The surface this binder covers is a stretch of beta strands and adjoining loops on coenzyme PQQ synthesis protein D (PqqD) from Insolitispirillum peregrinum. The strands present leucine, valine and aromatic side chains, with more polar residues around the rim.

Target sequence: MIEETDMISRNQTILSVDVHDETVLFSAKNGMYYNLSATSREIWARLADPIRVGSLYDDLTSFYGGERAVIATDAGAFLLHLQGLGVVEVTRGPVGSE

The starting design was an 88-residue minibinder that met this surface with helices 2 and 3: SEEEIEEAFEELARAYRIFQDLVRRALEEEEEEDEELEEEIEEAYREVLRALRRFARLVLEQGSERWRRTLLRILKDFFRLYREYLRR

The two are predicted to dock like this:
Amino acid sequence: MIEETDMISRNQTILSVDVHDETVLFSAKNGMYYNLSATSREIWARLADPIRVGSLYDDLTSFYGGERAVIATDAGAFLLHLQGLGVVEVTRGPVGSE
Amino acid sequence: SEEEIEEAFEELARAYRIFQDLVRRALEEEEEEDEELEEEIEEAYREVLRALRRFARLVLEQGSERWRRTLLRILKDFFRLYREYLRR
């Protein structure tokens, strides 16, 4: 489970290139590659530097509009997927309440 | 070492030239030798990925910025060409 207080960053073994309207991610670690399009590309672009997860959701909400809760749910699921693939790293941030 | 990076680059370049030649044949010749050519392309594709993984690891661990730019250029070119092949 990724919390909004967590920091998220790209795994350093992931290479990223733009091919037409998609981004191809290639893992030097396992040789796998992944294609990102549309919203996934926008999320990926915002991970160029480490960022707090809550800030990412705020940025996406401002960019797309709509309900933050929906955006956080959808983006959160995508980030969990990327974490499971080893594409991003999540570091526990300070807990806001205790 | 620089020598290891150069060796991995040469292996990648050889594999990529083979892949390029086969794909260009497939794009120019529509119905001849499709099954055999497709098998050759698939094998060449796997060889490029294998060489690319090795080259990428070395470049990320110890390569110069020039080597990183070369890596990214080859990576982009390879996947662009492969997608063109798949969509033919």
């Amino acid at each position: 489970m990724i919390e909004e207080t967590d920091m998220i960053s790209r795994n350093q073994t992931i290479l990223s290139v733009d091919v037409h309207d998609e981004t191809v991610l290639f893992s030097a670690k396992n040789g796998m590659y992944y294609n990102l399009s549309a919203t996934s590309r926008e999320i990926w672009a915002r991970l160029a530097d480490p960022i707090r997860v809550g800030s990412l959701y705020d940025d996406l909400t401002s960019f797309y509009g709509g309900e933050r809760a929906v955006i956080a749910t959808d983006a959160g699921a995508f980030l969990l997927h990327l974490q499971g693939l080893g594409v991003v790293e999540v570091t526990r941030g300070p807990v806001g309440s205790e | 070492s620089e020598e290891e990076i150069e060796e991995a680059f040469e292996e990648l370049a050889r594999a990529y030239r083979i892949f390029q030649d086969l794909v260009r044949r497939a794009l120019e010749e529509e119905e001849e030798e499709d099954e055999e050519l497709e098998e050759e392309i698939e094998e060449a594709y796997r060889e490029v990925l294998r060489a690319l993984r090795r080259f990428a690891r070395l470049v990320l661990e110890q390569g110069s910025e020039r080597w990183r730019r070369t890596l990214l250029r080859i990576l982009k070119d390879f996947f662009r060409l492969y997608r063109e092949y798949l969509r033919r």

All structures and binding outcomes here were predicted by computer, not measured. Each round mutated the current lead, meaning the best binder up to that point.

Round 1 changed L to F at position 52 (helix 2), which lay against target F26, and L to Y at position 72 (helix 3), which covered target L15 and V17. Predicted binding fell sharply. The model found no reliable binding arrangement, perhaps because one or both rings were too bulky.

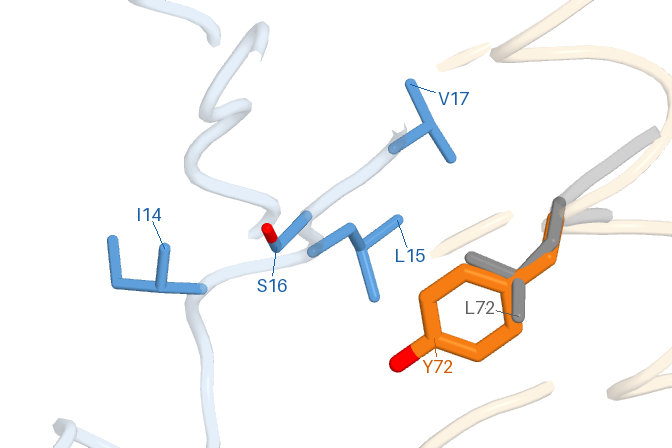
L to Y at position 72, with the old side chain gray, the new one orange, and target I14, L15, S16 and V17 blue. In every panel, a dashed line is a polar contact in that particular model; the text follows the consensus of the predictions, so the two can differ.

Round 2 made two helix 1 mutations, I to L at position 5 and D to R at position 21, where neither residue touched the target consistently. In silico, the pair raised affinity, and this became the current lead. Neither new residue made steady contact either, and binder L60 lost touch with target L15, so the contacts did not explain the gain.

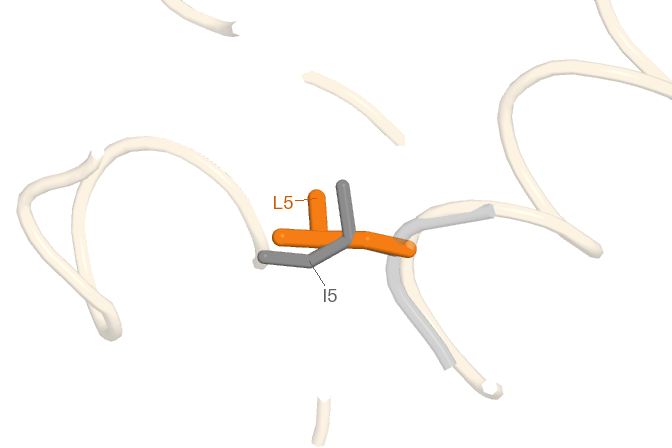
I to L at position 5, with no target residue near enough to draw.

Round 3 tried L to Y at position 71 and F to N at position 79, both in helix 3. The leucine had touched target L15, and the phenylalanine target V24, F26 and Y33. The variant was predicted to bind far worse than the current lead and could not be placed confidently. Small, polar asparagine was probably a poor cover for that hydrophobic patch.

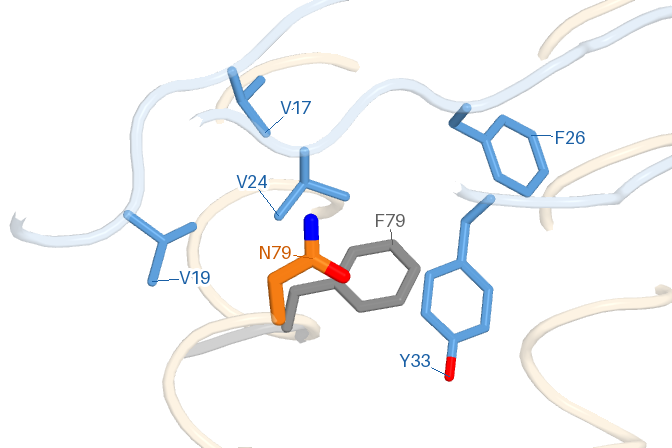
F to N at position 79, overlaid on the earlier pose, near target V24, F26 and Y33.

Round 4 revisited those residues and contacts with L to N at position 71 and F to Y at position 79. Modelled binding was much weaker, again without a dependable pose. Both mutations brought polar groups to greasy contacts, where shedding water may have been costly.

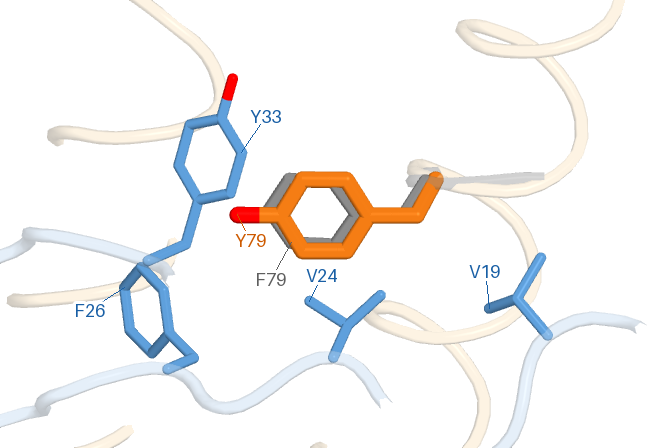
F to Y at position 79, overlaid on the earlier pose, near target V24, F26 and Y33.

Round 5 combined R to D at position 68, which grazed target L15, with L to F at position 75, which rested on target V17 and F26. Computed binding dropped steeply. No clear complex emerged, and either helix 3 mutation could have been responsible.

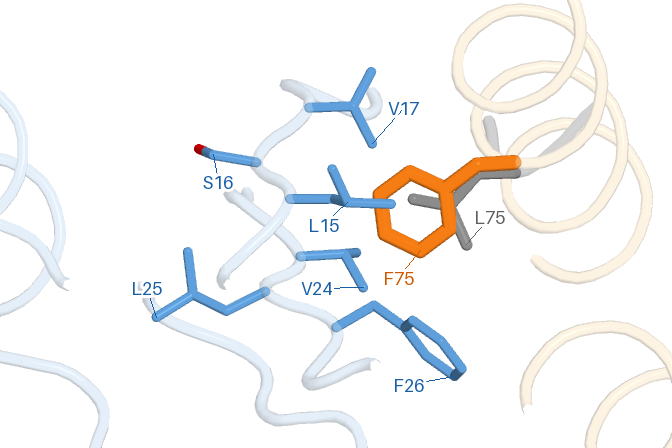
L to F at position 75, with target L15, V17, V24 and F26.

Round 6 paired A to M at position 56 (helix 2), next to target A28, with K to R at position 76 (helix 3), on target V17. The calculation put affinity much lower and left the placement uncertain. Methionine may have overfilled a space suited to alanine.

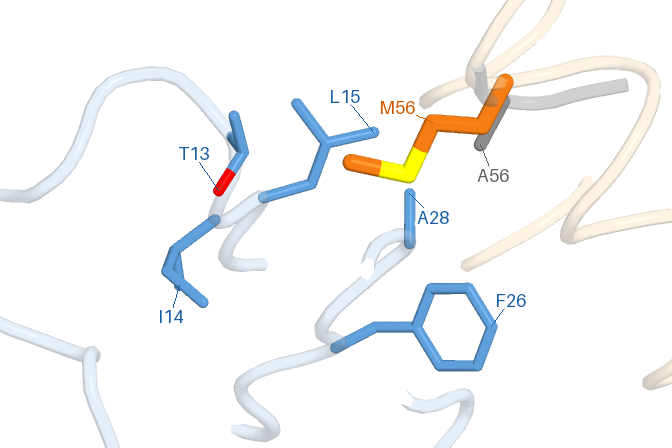
A to M at position 56, with target T13, L15, F26 and A28.

Round 7 changed R to A at position 57 and L to S at position 60, helix 2 residues that brushed target A28 and leaned on target T13, respectively. This binder was expected to bind far worse. It had no trustworthy pose, possibly because the shorter side chains left too little surface against the target's loops.

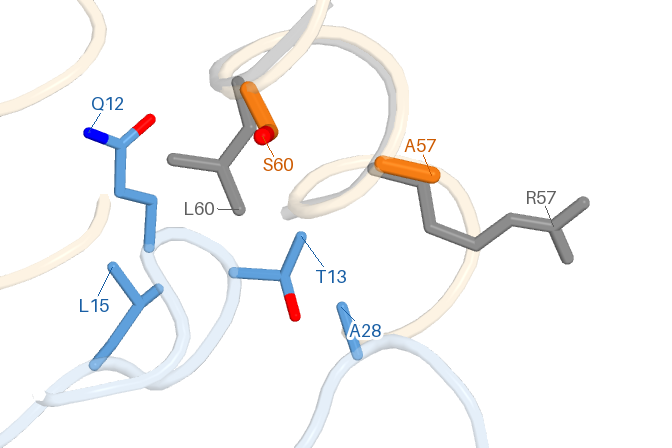
L to S at position 60 and R to A at position 57, with target T13 and A28.

Round 8 introduced F to L at position 79, over target V24, F26 and Y33, and R to I at position 83 (helix 3), which had a salt bridge to target E22. Predicted binding was far weaker, with no settled geometry. Losing the ring, the charge pair or both could explain it.

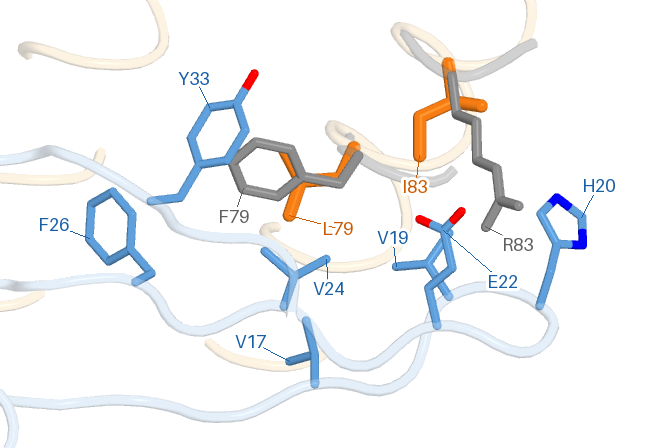
F to L at position 79 and R to I at position 83, with target E22, V24, F26 and Y33.

Round 9 made R to N at position 57, lightly touching target A28, and L to M at position 60, against target T13. Modelled binding was greatly reduced. The asparagine hydrogen-bonded to the backbone of target A28, and the methionine met target L15 instead of T13. These reasonable-looking contacts did not account for the loss.

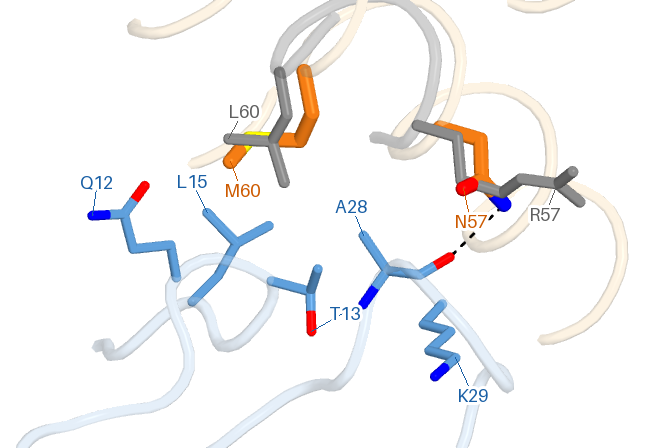
L to M at position 60 and R to N at position 57, with target T13, L15 and A28.

Round 10 tested A to Q at position 56, beside target A28, and R to L at position 68, at the fringe of target L15. In silico, affinity fell a long way, and no pose was convincing. Crowding at position 56 was again plausible.

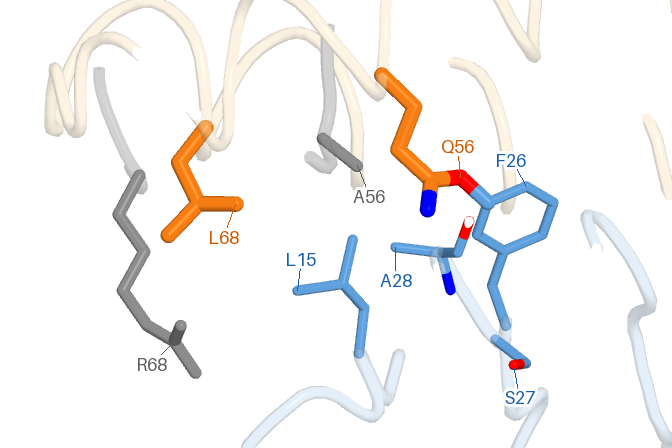
A to Q at position 56 and R to L at position 68, with target L15, F26 and A28.

Round 11 joined L to F at position 75, on target V17 and F26, with K to R at position 76, on target V17. The binder was predicted to bind much worse. The arginine kept its contact and the ring additionally reached target L15, S16 and V24, but binder A56 lost target A28 and binder F79 lost target F26. The larger ring may have propped the surfaces apart.

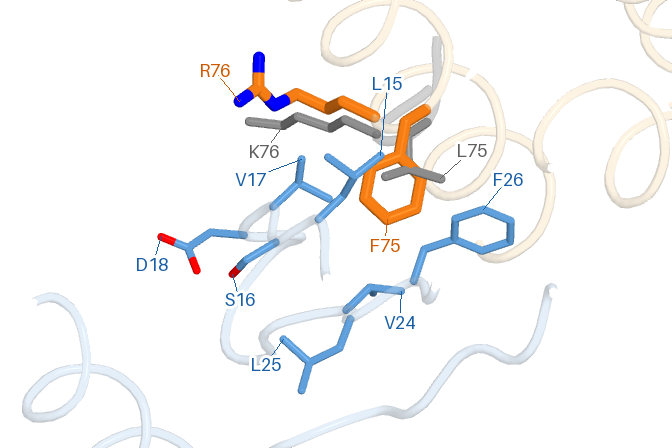
L to F at position 75 and K to R at position 76, with target L15, V17, V24 and F26.

Round 12 changed L to E at position 52, against target F26, and K to M at position 76, against target V17. Computed binding was far weaker, and the binder could not be reliably positioned. Burying a carboxylate against a phenylalanine was a likely penalty.

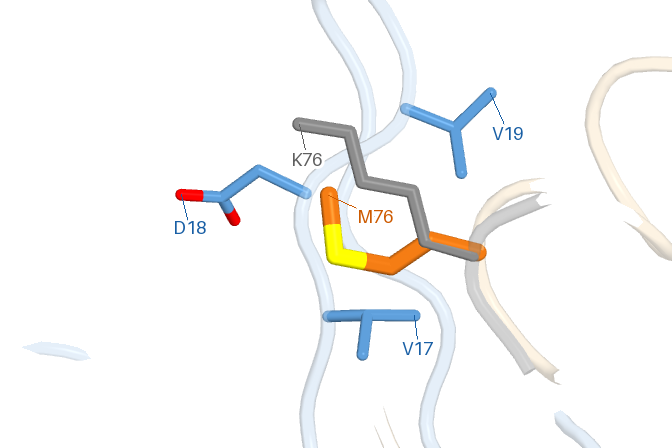
K to M at position 76, overlaid on the earlier pose, near target V17, D18 and V19.

Round 13 combined A to Q at position 56, beside target A28, with R to Q at position 83, the partner of target E22. Predicted binding declined heavily, leaving no firm pose. Every enlargement of position 56 had now fared badly, suggesting limited room, although none was tested alone.

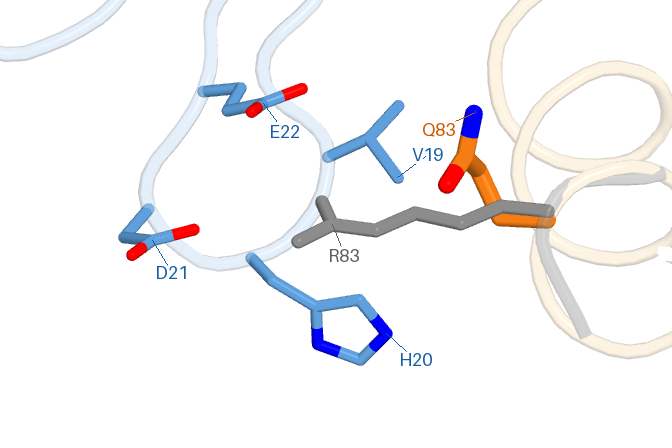
R to Q at position 83, overlaid on the earlier pose, near target V19 and E22.

Round 14 paired L to F at position 75, over target V17 and F26, with R to Y at position 83, salt-bridged to target E22. The model gave much lower affinity. The phenylalanine spread across the strands as in round 11 and the tyrosine met target V19, but the salt bridge disappeared and binder L72 left target V17. Extra bulk at position 75 again seemed to cost a neighbour its contact.

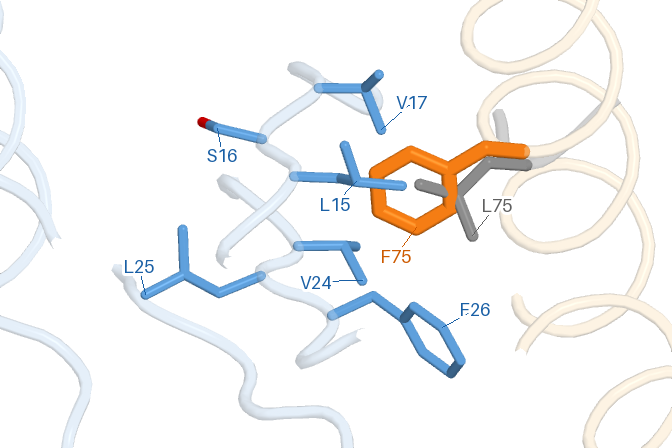
L to F at position 75, among target L15, S16, V17, V24 and F26.

Round 15 made L to F at position 49 (helix 2), which only skimmed target F26, G31 and Y33, and R to L at position 57, which grazed target A28. This binder was predicted to bind better and became the current lead. The ring lay on target F26, G31, M32 and Y33, and the leucine on target A28 and K29. Binder R53 gained a hydrogen bond to the backbone of target A28 while leaving N30, binder R83 reached target V19, and binder Y45 lost its hydrogen bond and packing with target Y33. Filling loosely packed spots probably helped, though the credit could not be divided.

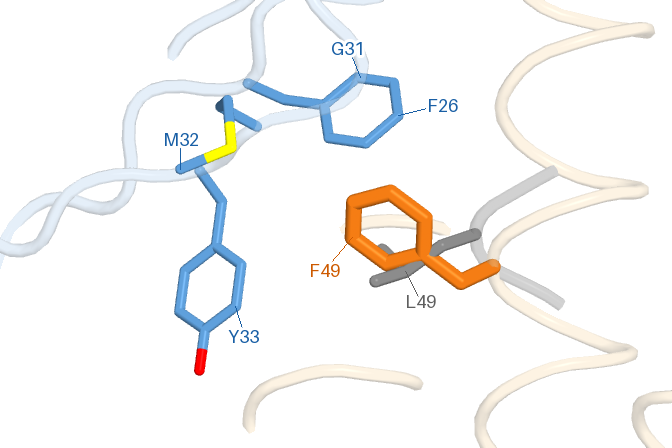
L to F at position 49, with target F26, G31, M32 and Y33.

Round 16 tried K to I at position 76 and R to L at position 83. The lysine had touched target V17 and hydrogen-bonded to the D18 backbone. The arginine had bridged to target E22 and hydrogen-bonded to N35 and the V19 backbone. Modelled binding was about level with the current lead, which was kept. The isoleucine retained target V17, and the leucine only brushed target V19, V24 and N35. A new salt bridge from binder R87 to target E22 may have compensated.

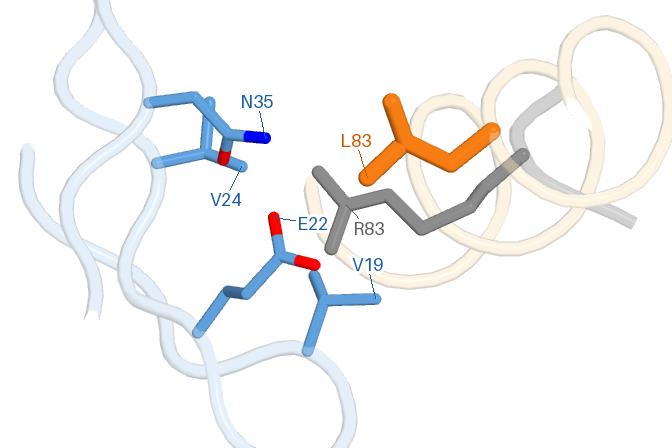
R to L at position 83, with target V19, E22, V24 and N35.

Round 17 changed F to A at position 49, which covered target F26, G31, M32 and Y33, and L to Y at position 52, on target F26. Predicted binding was sharply reduced. The alanine made no lasting contact. Although the tyrosine touched target L15 and F26, and binder R53 also reached F26, these apparently could not replace the missing ring.

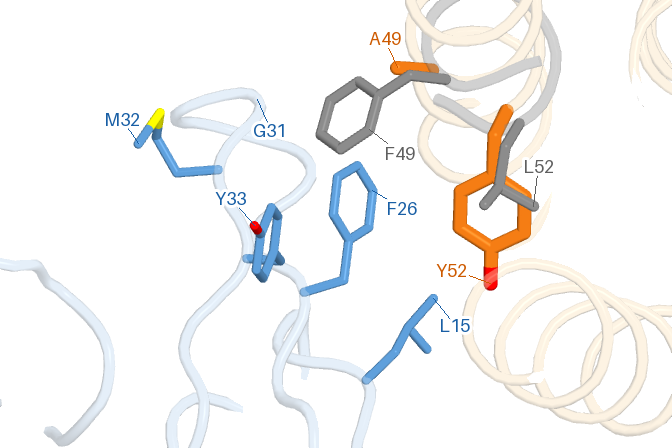
F to A at position 49 and L to Y at position 52, with target L15, F26 and Y33.

Round 18 made Y to F at position 45 and R to V at position 53, both in helix 2. The tyrosine had only grazed target Y33, while the arginine touched target A28 and G31 and hydrogen-bonded to the A28 and K29 backbone. In silico, affinity was essentially unchanged, so the current lead stayed. The phenylalanine settled on target Y33 and the valine on target F26 and A28, perhaps offsetting the lost hydrogen bonds.

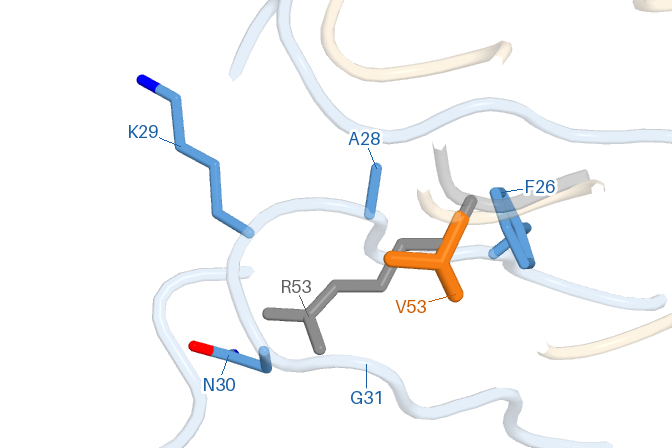
R to V at position 53, with target F26, A28, K29 and G31.

The best design overall came from round 15 and was predicted to bind far better than the start, with a confidently modelled interface. It carried I to L at position 5, D to R at position 21, L to F at position 49 and R to L at position 57.

Final sequence: SEEELEEAFEELARAYRIFQRLVRRALEEEEEEDEELEEEIEEAYREVFRALRRFALLVLEQGSERWRRTLLRILKDFFRLYREYLRR

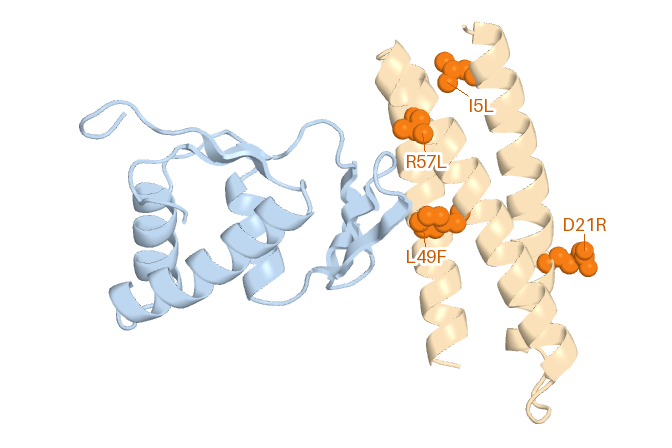
The final complex, with the target pale blue, the binder pale orange and side chains that differ from the start as orange spheres.

For this target, the predictions favored a closely fitted hydrophobic face. That meant phenylalanines at binder positions 49 and 79 around target F26 and Y33, and leucines at 52, 71, 72 and 75 over target L15, V17 and F26. Toward the loops, they favored leucines at binder positions 57 and 60 and a small residue at 56. The polar contacts from binder R53, K76 and R83 looked replaceable when other contacts formed. Since mutations came in pairs, the cautions are inferences: avoid larger side chains at 52, 56, 72 and 75, polar groups in the hydrophobic core, and removal of the ring at 49 or 79.